# Side-chain swaps in a nanobody against a HicA family toxin

The target is an addiction module toxin of the HicA family, from the Parcubacteria group.

Target sequence: MKPAEMLRVLLKAGFVIIRTRGSHILLRHPVTKRATTVLMHSGDLYRRTIANTLKQAGLPVKEFLRLLKH

Starting nanobody, numbered sequentially along the chain: QVQLVESGGGLVQAGGSLRLSCAASGFTLSITQEGWYRQAPGKEREFVAAIRVVTGSTYYADSVKGRFTISRDNAKNTVYLQMNSLKPEDTAVYYCAVKAFSRSNPDIFKAYWGQGTQVTVSS

Every structure and every change in binding described here is a computed prediction, unconfirmed by measurement.

## Trial 1: F101→V

Can a small valine stand in for the phenylalanine at position 101 of the binder's CDR3? The swap is predicted to be severely damaging. F101 lies against the target's helical residues A4, L7, R8 and L11, whereas the variant cannot be placed reliably on the target. Valine is probably too short to cover that patch. The starting design remains the incumbent.

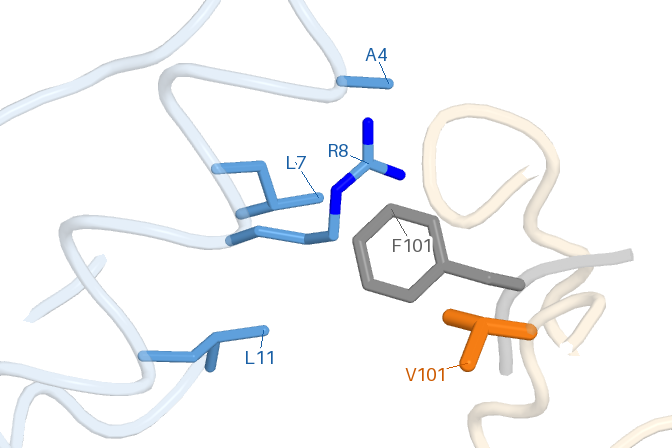
F101→V laid onto the earlier pose, with the old side chain gray, the new one orange and target A4, L7, R8 and L11 blue. Here and below, any dashes link polar atoms that lie close in one sampled model; the text goes by what most predictions agree on, which may be fewer bonds.

## Trial 2: R52→Y + K99→I

What if two positive side chains give way to tyrosine in CDR2 and isoleucine in CDR3? Predicted affinity falls steeply. In the incumbent, R52 hydrogen-bonds to the backbone of target L11 and F15, while K99 touches target I17 and hydrogen-bonds to T20. No dependable complex emerges for the variant, and either swap could be responsible.

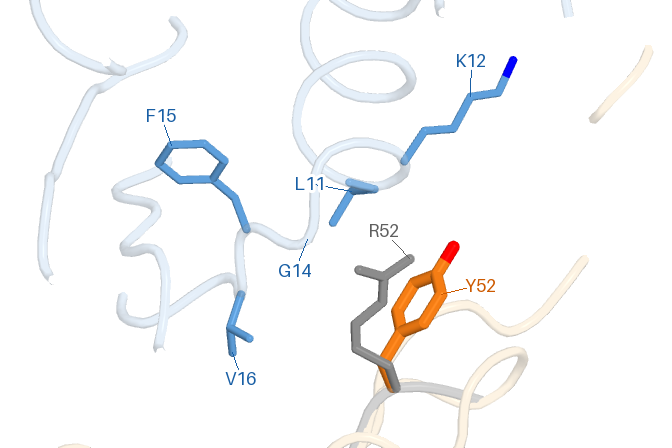
R52→Y laid onto the earlier pose, beside target L11, K12, G14, F15 and V16.

## Trial 3: R52→T

How does the binder fare when only R52 changes, this time to threonine? The swap is predicted to be tolerated, ranking about level with the incumbent, which stays. T52 loses the backbone hydrogen bonds and merely grazes target F15 and V16, and binder K99 loses its hydrogen bond to target T20. Arginine's length and charge therefore seem dispensable here.

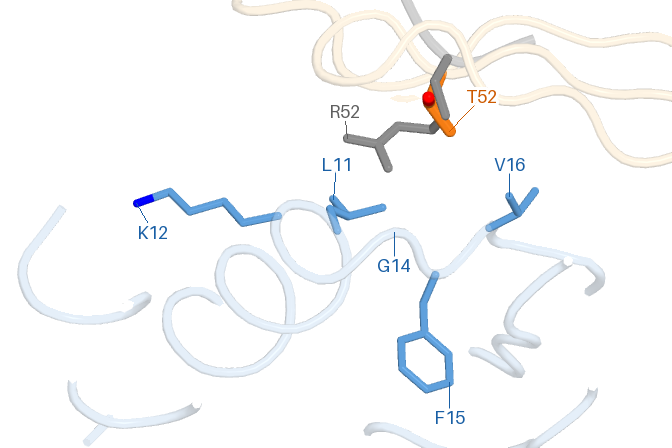
R52→T near target L11, K12, G14, F15 and V16.

## Trial 4: T32→R + Y59→W

What do larger side chains in CDR1 and CDR2 bring? This pair ranks lower. T32 rests on target L11, but R32 finds no lasting partner. W59 keeps the tyrosine's contacts with target V16, I18, R28 and P30 and adds K33, yet drops the hydrogen bond to R28. Binder Y37 also loses its bond to the backbone of target I18. The added bulk apparently fails to repay these losses.

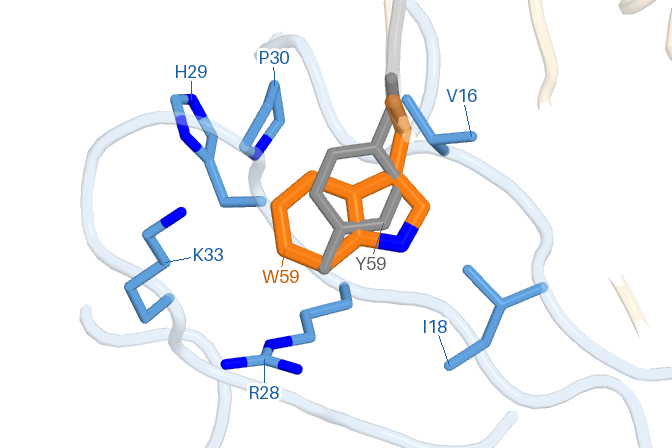
Y59→W among target V16, I18, R28, P30 and K33.

## Trial 5: P106→E + F109→I

Suppose CDR3 trades a proline for glutamate and a phenylalanine for isoleucine: what follows? The pair is predicted to weaken binding greatly. In the incumbent, the P106 backbone hydrogen-bonds to target R8, and F109 nestles against target L7, I17 and I25. The variant has no trustworthy placement, perhaps because the loop loses proline's stiffness, the ring's packing, or both.

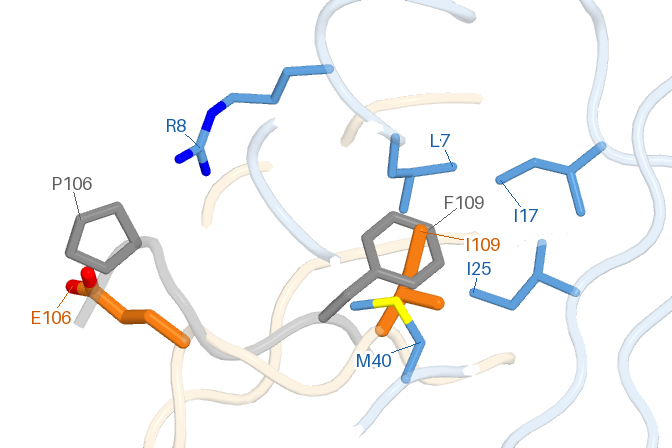
P106→E + F109→I with target L7, R8, I17, I25 and M40.

## Trial 6: K99→F

What happens when the lysine at CDR3 position 99 becomes phenylalanine? Predicted affinity rises sharply, and this variant becomes the incumbent. F99 still lies on target I17 and T20, although the hydrogen bond to T20 is gone. A flat, nonpolar ring plausibly fits this surface while avoiding the cost of partly burying a charge.

The framework adjusts too. Binder Y37 moves its hydrogen bond from the backbone of target I18 to that of I17, binder E44 gains a salt bridge with target R19, and binder F47 reaches target V16. Meanwhile, binder Q33 and Y59 lose touch with target V16 and I18, respectively.

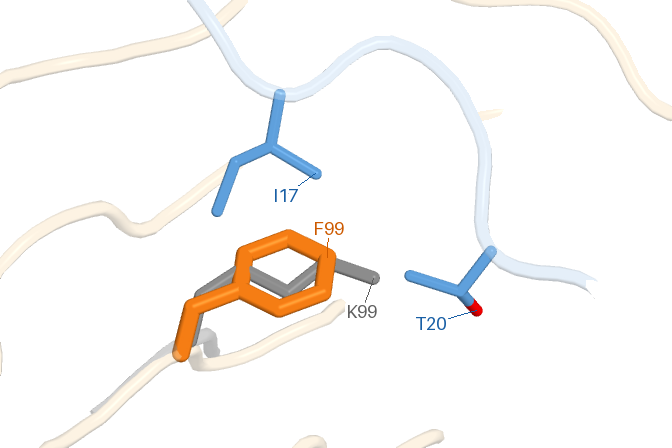
K99→F beside target I17 and T20.

## Trial 7: F101→Y + F109→L

With F99 in place, can two other CDR3 phenylalanines be exchanged for chemical relatives? The variant ranks far lower. Y101 holds on to target L7 but loses A4, R8 and L11. L109 keeps target L7 and I25 while trading I17 for M40. Even conservative swaps, made together, appear to upset a close fit.

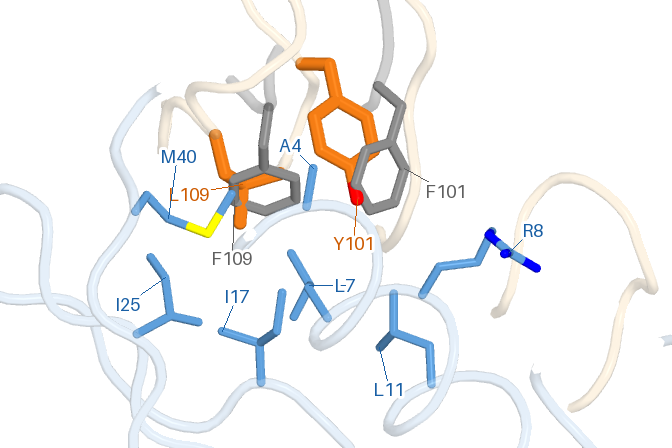
F101→Y + F109→L with target A4, L7, R8, L11, I17, I25 and M40.

## Trial 8: F99→L + F109→Y

And if the leucine goes to position 99 and the tyrosine to 109? Predicted affinity decreases greatly. Both original rings touch target I17, but the variant's pose is too uncertain to read. Leucine offers less flat surface, and tyrosine may push a hydroxyl among nonpolar residues, though the trial cannot separate these effects.

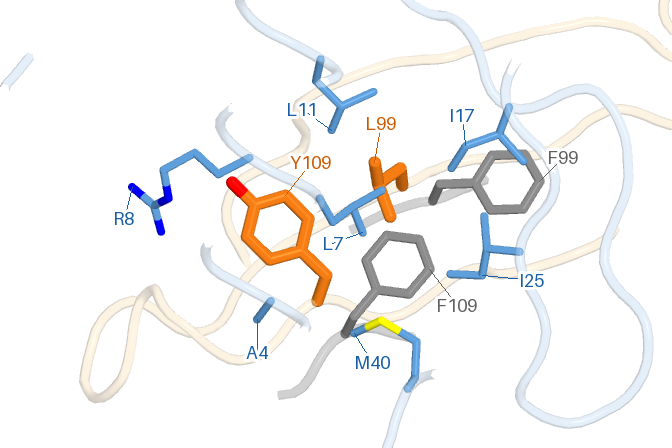
F99→L + F109→Y with target residues including L7, I17, I25 and M40.

## Trial 9: A50→I

What comes of enlarging a CDR2 alanine to isoleucine? The swap is predicted to be damaging. A50 only brushes target V16, and I50 packs against it more fully, but its neighbours rearrange. Binder F47 loses target V16, binder Q33 shifts its packing from target I17 to V16, and binder R52 moves a backbone hydrogen bond from target F15 to G14. The larger residue may be crowding them.

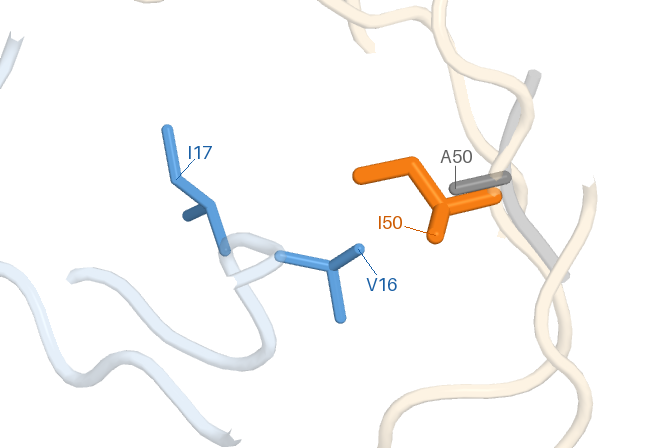
A50→I next to target V16 and I17.

## Trial 10: F109→H

Can histidine's ring do the work of phenylalanine's at CDR3 position 109? It is predicted to weaken binding substantially. H109 retains target L7 and I25 but loses I17, and binder F101 comes away from target A4, L7 and R8. This suggests that F109 also helps seat F101, which a smaller, more polar ring does poorly.

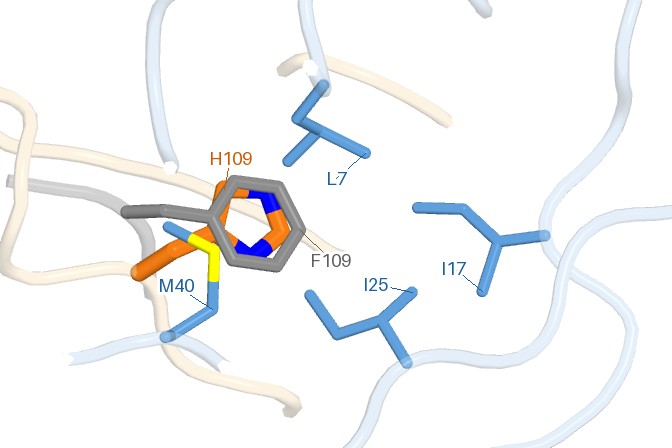
F109→H among target L7, I17, I25 and M40.

## Trial 11: F99→W

How does position 99 respond to a larger aromatic side chain? Predicted affinity falls a long way. W99 still meets target I17 but no longer T20. That loss alone hardly explains so large a drop; tryptophan's fused rings may simply be a poor shape for the space.

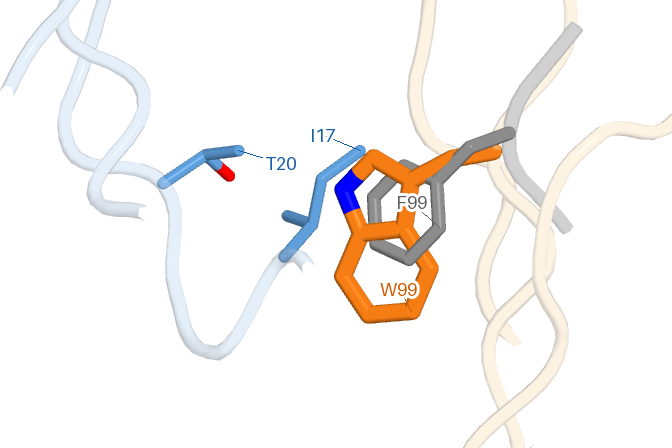
F99→W beside target I17 and T20.

## Trial 12: Y59→F + F101→M

What if CDR2 sheds a hydroxyl while CDR3 exchanges a ring for flexible methionine? The design ranks lower. F59 touches target V16 and P30 just as the incumbent's tyrosine does. M101 keeps target A4, L7 and R8 but misses L11, and binder P106 loses its backbone hydrogen bond to target R8. The visible losses cluster in CDR3, although neither swap is tested alone.

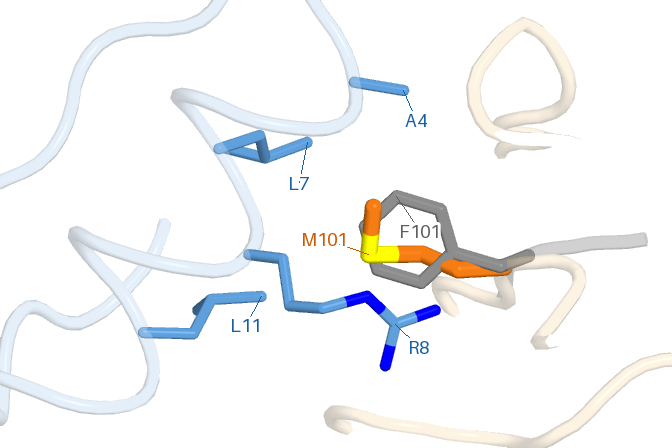
F101→M against target A4, L7, R8 and L11.

## Trial 13: Y59→V + F99→L

Will aliphatic side chains serve in place of the rings at 59 and 99? Predicted affinity decreases. V59 still reaches target V16 and P30, while L99 keeps target I17 and loses T20. Binder R52 gains packing with target G14 and V16 but gives up its bond to the F15 backbone. Nonpolar character alone seems insufficient for at least one of the swapped positions.

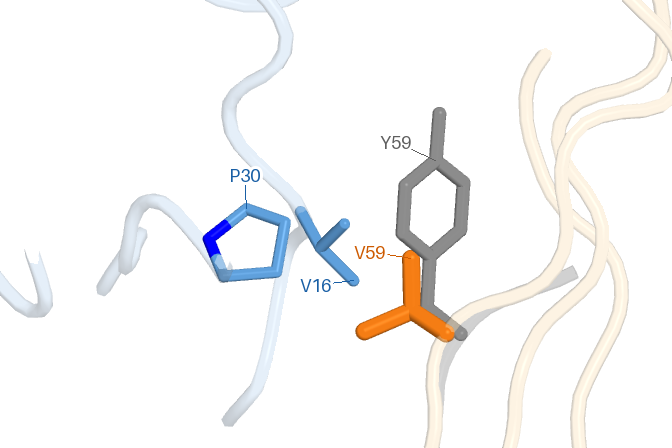
Y59→V near target V16 and P30.

## Trial 14: F99→I + F101→V

What about branched side chains at both 99 and 101 in CDR3? The combination is predicted to be highly damaging. The incumbent's rings cover target I17, T20 and the helix face from A4 to L11, and without them no convincing complex is found. The result echoes the first trial, so the isoleucine's share is unclear.

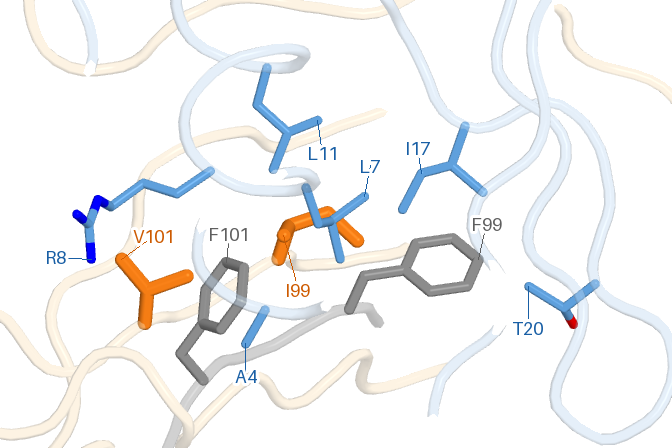
F99→I + F101→V with target A4, L7, R8, L11, I17 and T20.

## Trial 15: F101→H + F109→L

How does leucine at 109 do when paired with histidine at 101? The variant ranks below the incumbent. H101 only skims target A4, L7 and M40, and L109 again trades target I17 for M40. Binder P106 loses its bond to target R8, and binder D107 shifts from target K2 to S42. The contacts do not explain why the penalty is milder than with tyrosine at 101.

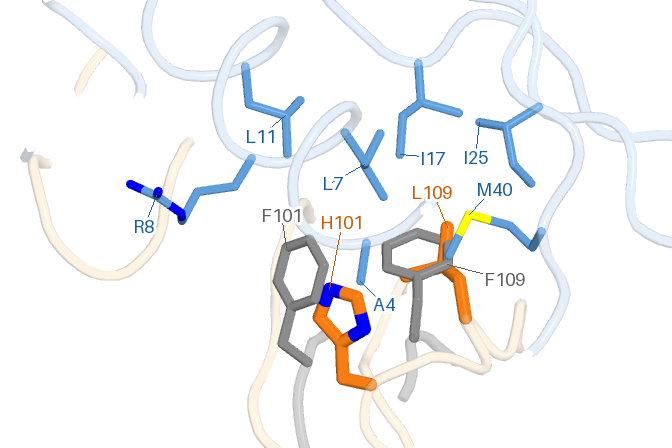
F101→H + F109→L with target A4, L7, R8, L11, I17, I25 and M40.

## Trial 16: F101→L + D107→E

What results when CDR3 takes a leucine at 101 and a longer acid at 107? Predicted affinity falls sharply. Of the helix patch beneath F101, L101 retains only target R8, and binder P106 loses its hydrogen bond there. E107 still touches target K2 but sits near the negatively charged target E5. Lost packing and charge repulsion may both contribute.

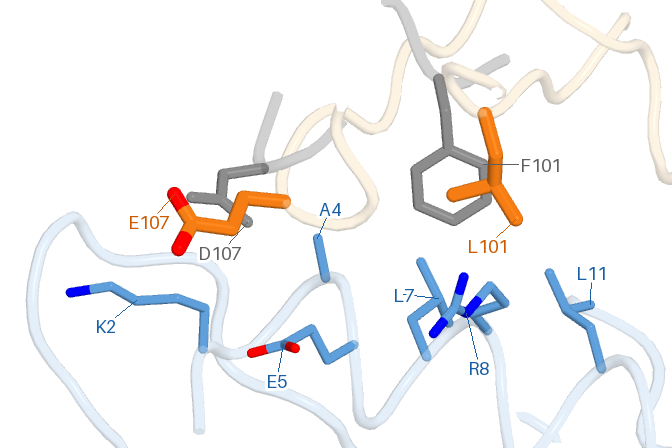
F101→L + D107→E with target K2, A4, E5, L7, R8 and L11.

## Trial 17: D107→G

Does CDR3 position 107 need a side chain at all? Removing it is predicted to weaken binding. D107 leans on target K2, whereas G107 scarcely reaches target A4. Farther off, binder T32, Q33 and F99 lose packing with target L11, I17 and T20, respectively. Glycine's flexibility may let the loop, and with it the binder, settle differently.

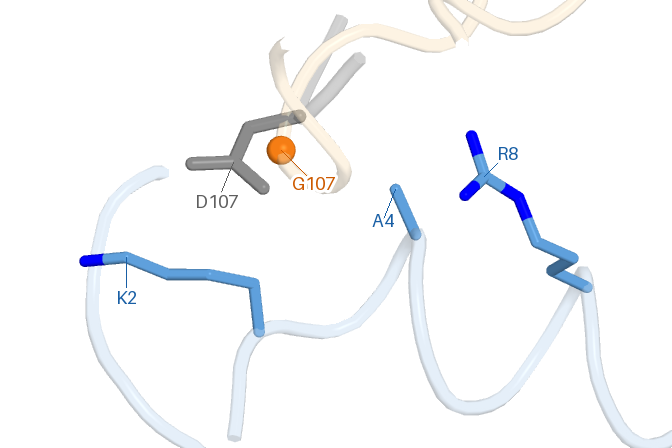
D107→G near target K2, A4 and R8.

## Trial 18: T32→Y + R52→N

What do a tyrosine in CDR1 and an asparagine in CDR2 do together? They are predicted to strengthen binding, and both pass into the new incumbent. Y32 keeps threonine's contact with target L11 and adds R8. N52 no longer packs against target L11, but its short amide preserves the hydrogen bonds to the backbone of L11 and F15.

Binder V54 and Y59 gain contact with target K12 and I18, respectively, while salt bridges from binder E44 to target R19 and binder D62 to target K33 disappear. Broader packing may outweigh those losses, though the credit belongs to the pair.

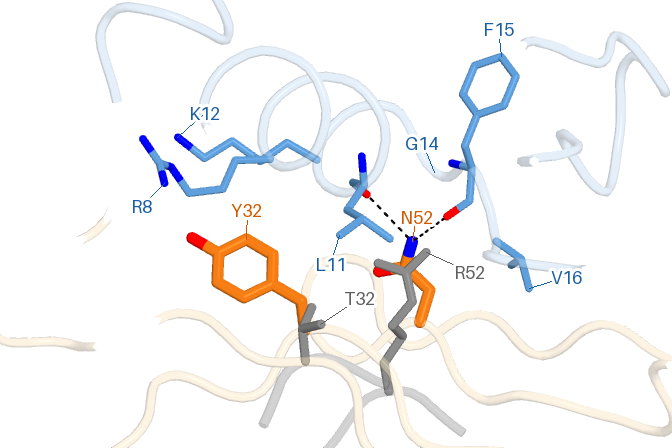
T32→Y + R52→N with target R8, L11, K12, G14, F15 and V16.

## Trial 19: E34→A + T55→V

What if two polar residues, one in CDR1 and one in CDR2, become nonpolar? Predicted affinity increases, and the incumbent takes both swaps. T55 lightly touches target L11, K12 and G14, whereas V55, with a methyl replacing the hydroxyl, settles against G14. Position 34 has no persistent target contact before or after, and binder P106 loses its bond to target R8. The gain could reflect valine's packing, an indirect effect of removing the charge, or both.

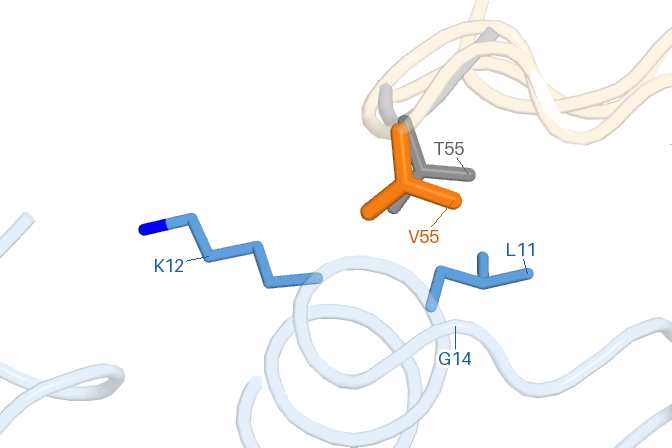
T55→V beside target L11, K12 and G14.

## The design with T32→Y + E34→A + R52→N + T55→V + K99→F

This incumbent is the best design overall, ranking far higher than the start, and its interface is predicted with confidence.

Final sequence: QVQLVESGGGLVQAGGSLRLSCAASGFTLSIYQAGWYRQAPGKEREFVAAINVVVGSTYYADSVKGRFTISRDNAKNTVYLQMNSLKPEDTAVYYCAVFAFSRSNPDIFKAYWGQGTQVTVSS

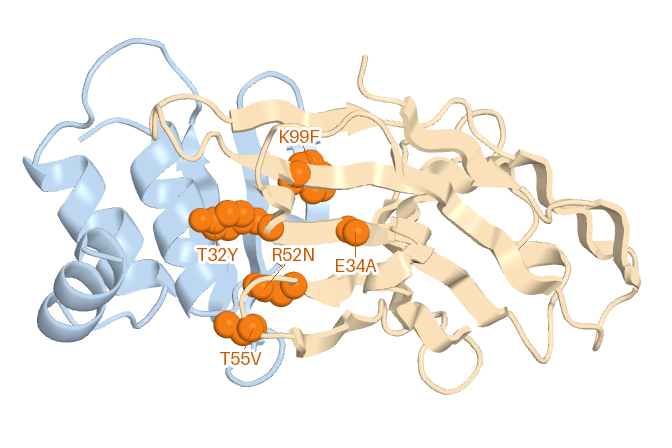
The whole final complex, with the target pale blue, the binder pale orange and side chains that differ from the start as orange spheres.

So what does this target want from a binder? Above all, the predictions favor three phenylalanines in CDR3: F99 on target I17 and T20, F101 across target A4, L7, R8 and L11, and F109 against target L7, I17, I25 and M40.

Around that core, they favor binder Y32 on the target helix together with N52, whose amide bonds to the target backbone, and the small nonpolar pair A34 and V55. Binder Q33 and Y37 hydrogen-bond to the backbone of target I17, while binder F47 and Y59 cover target V16 and I18. Of those four binder positions only 59 is varied, and never alone, so their preferences remain open.

The predictions argue against smaller, more polar or bulkier replacements for the three rings, most directly valine at 101, histidine at 109 and tryptophan at 99. They also disfavor isoleucine at 50 and glycine at 107. A swap is best judged across the whole modelled interface, since a new contact can displace its neighbours and a lost hydrogen bond can accompany a large predicted gain.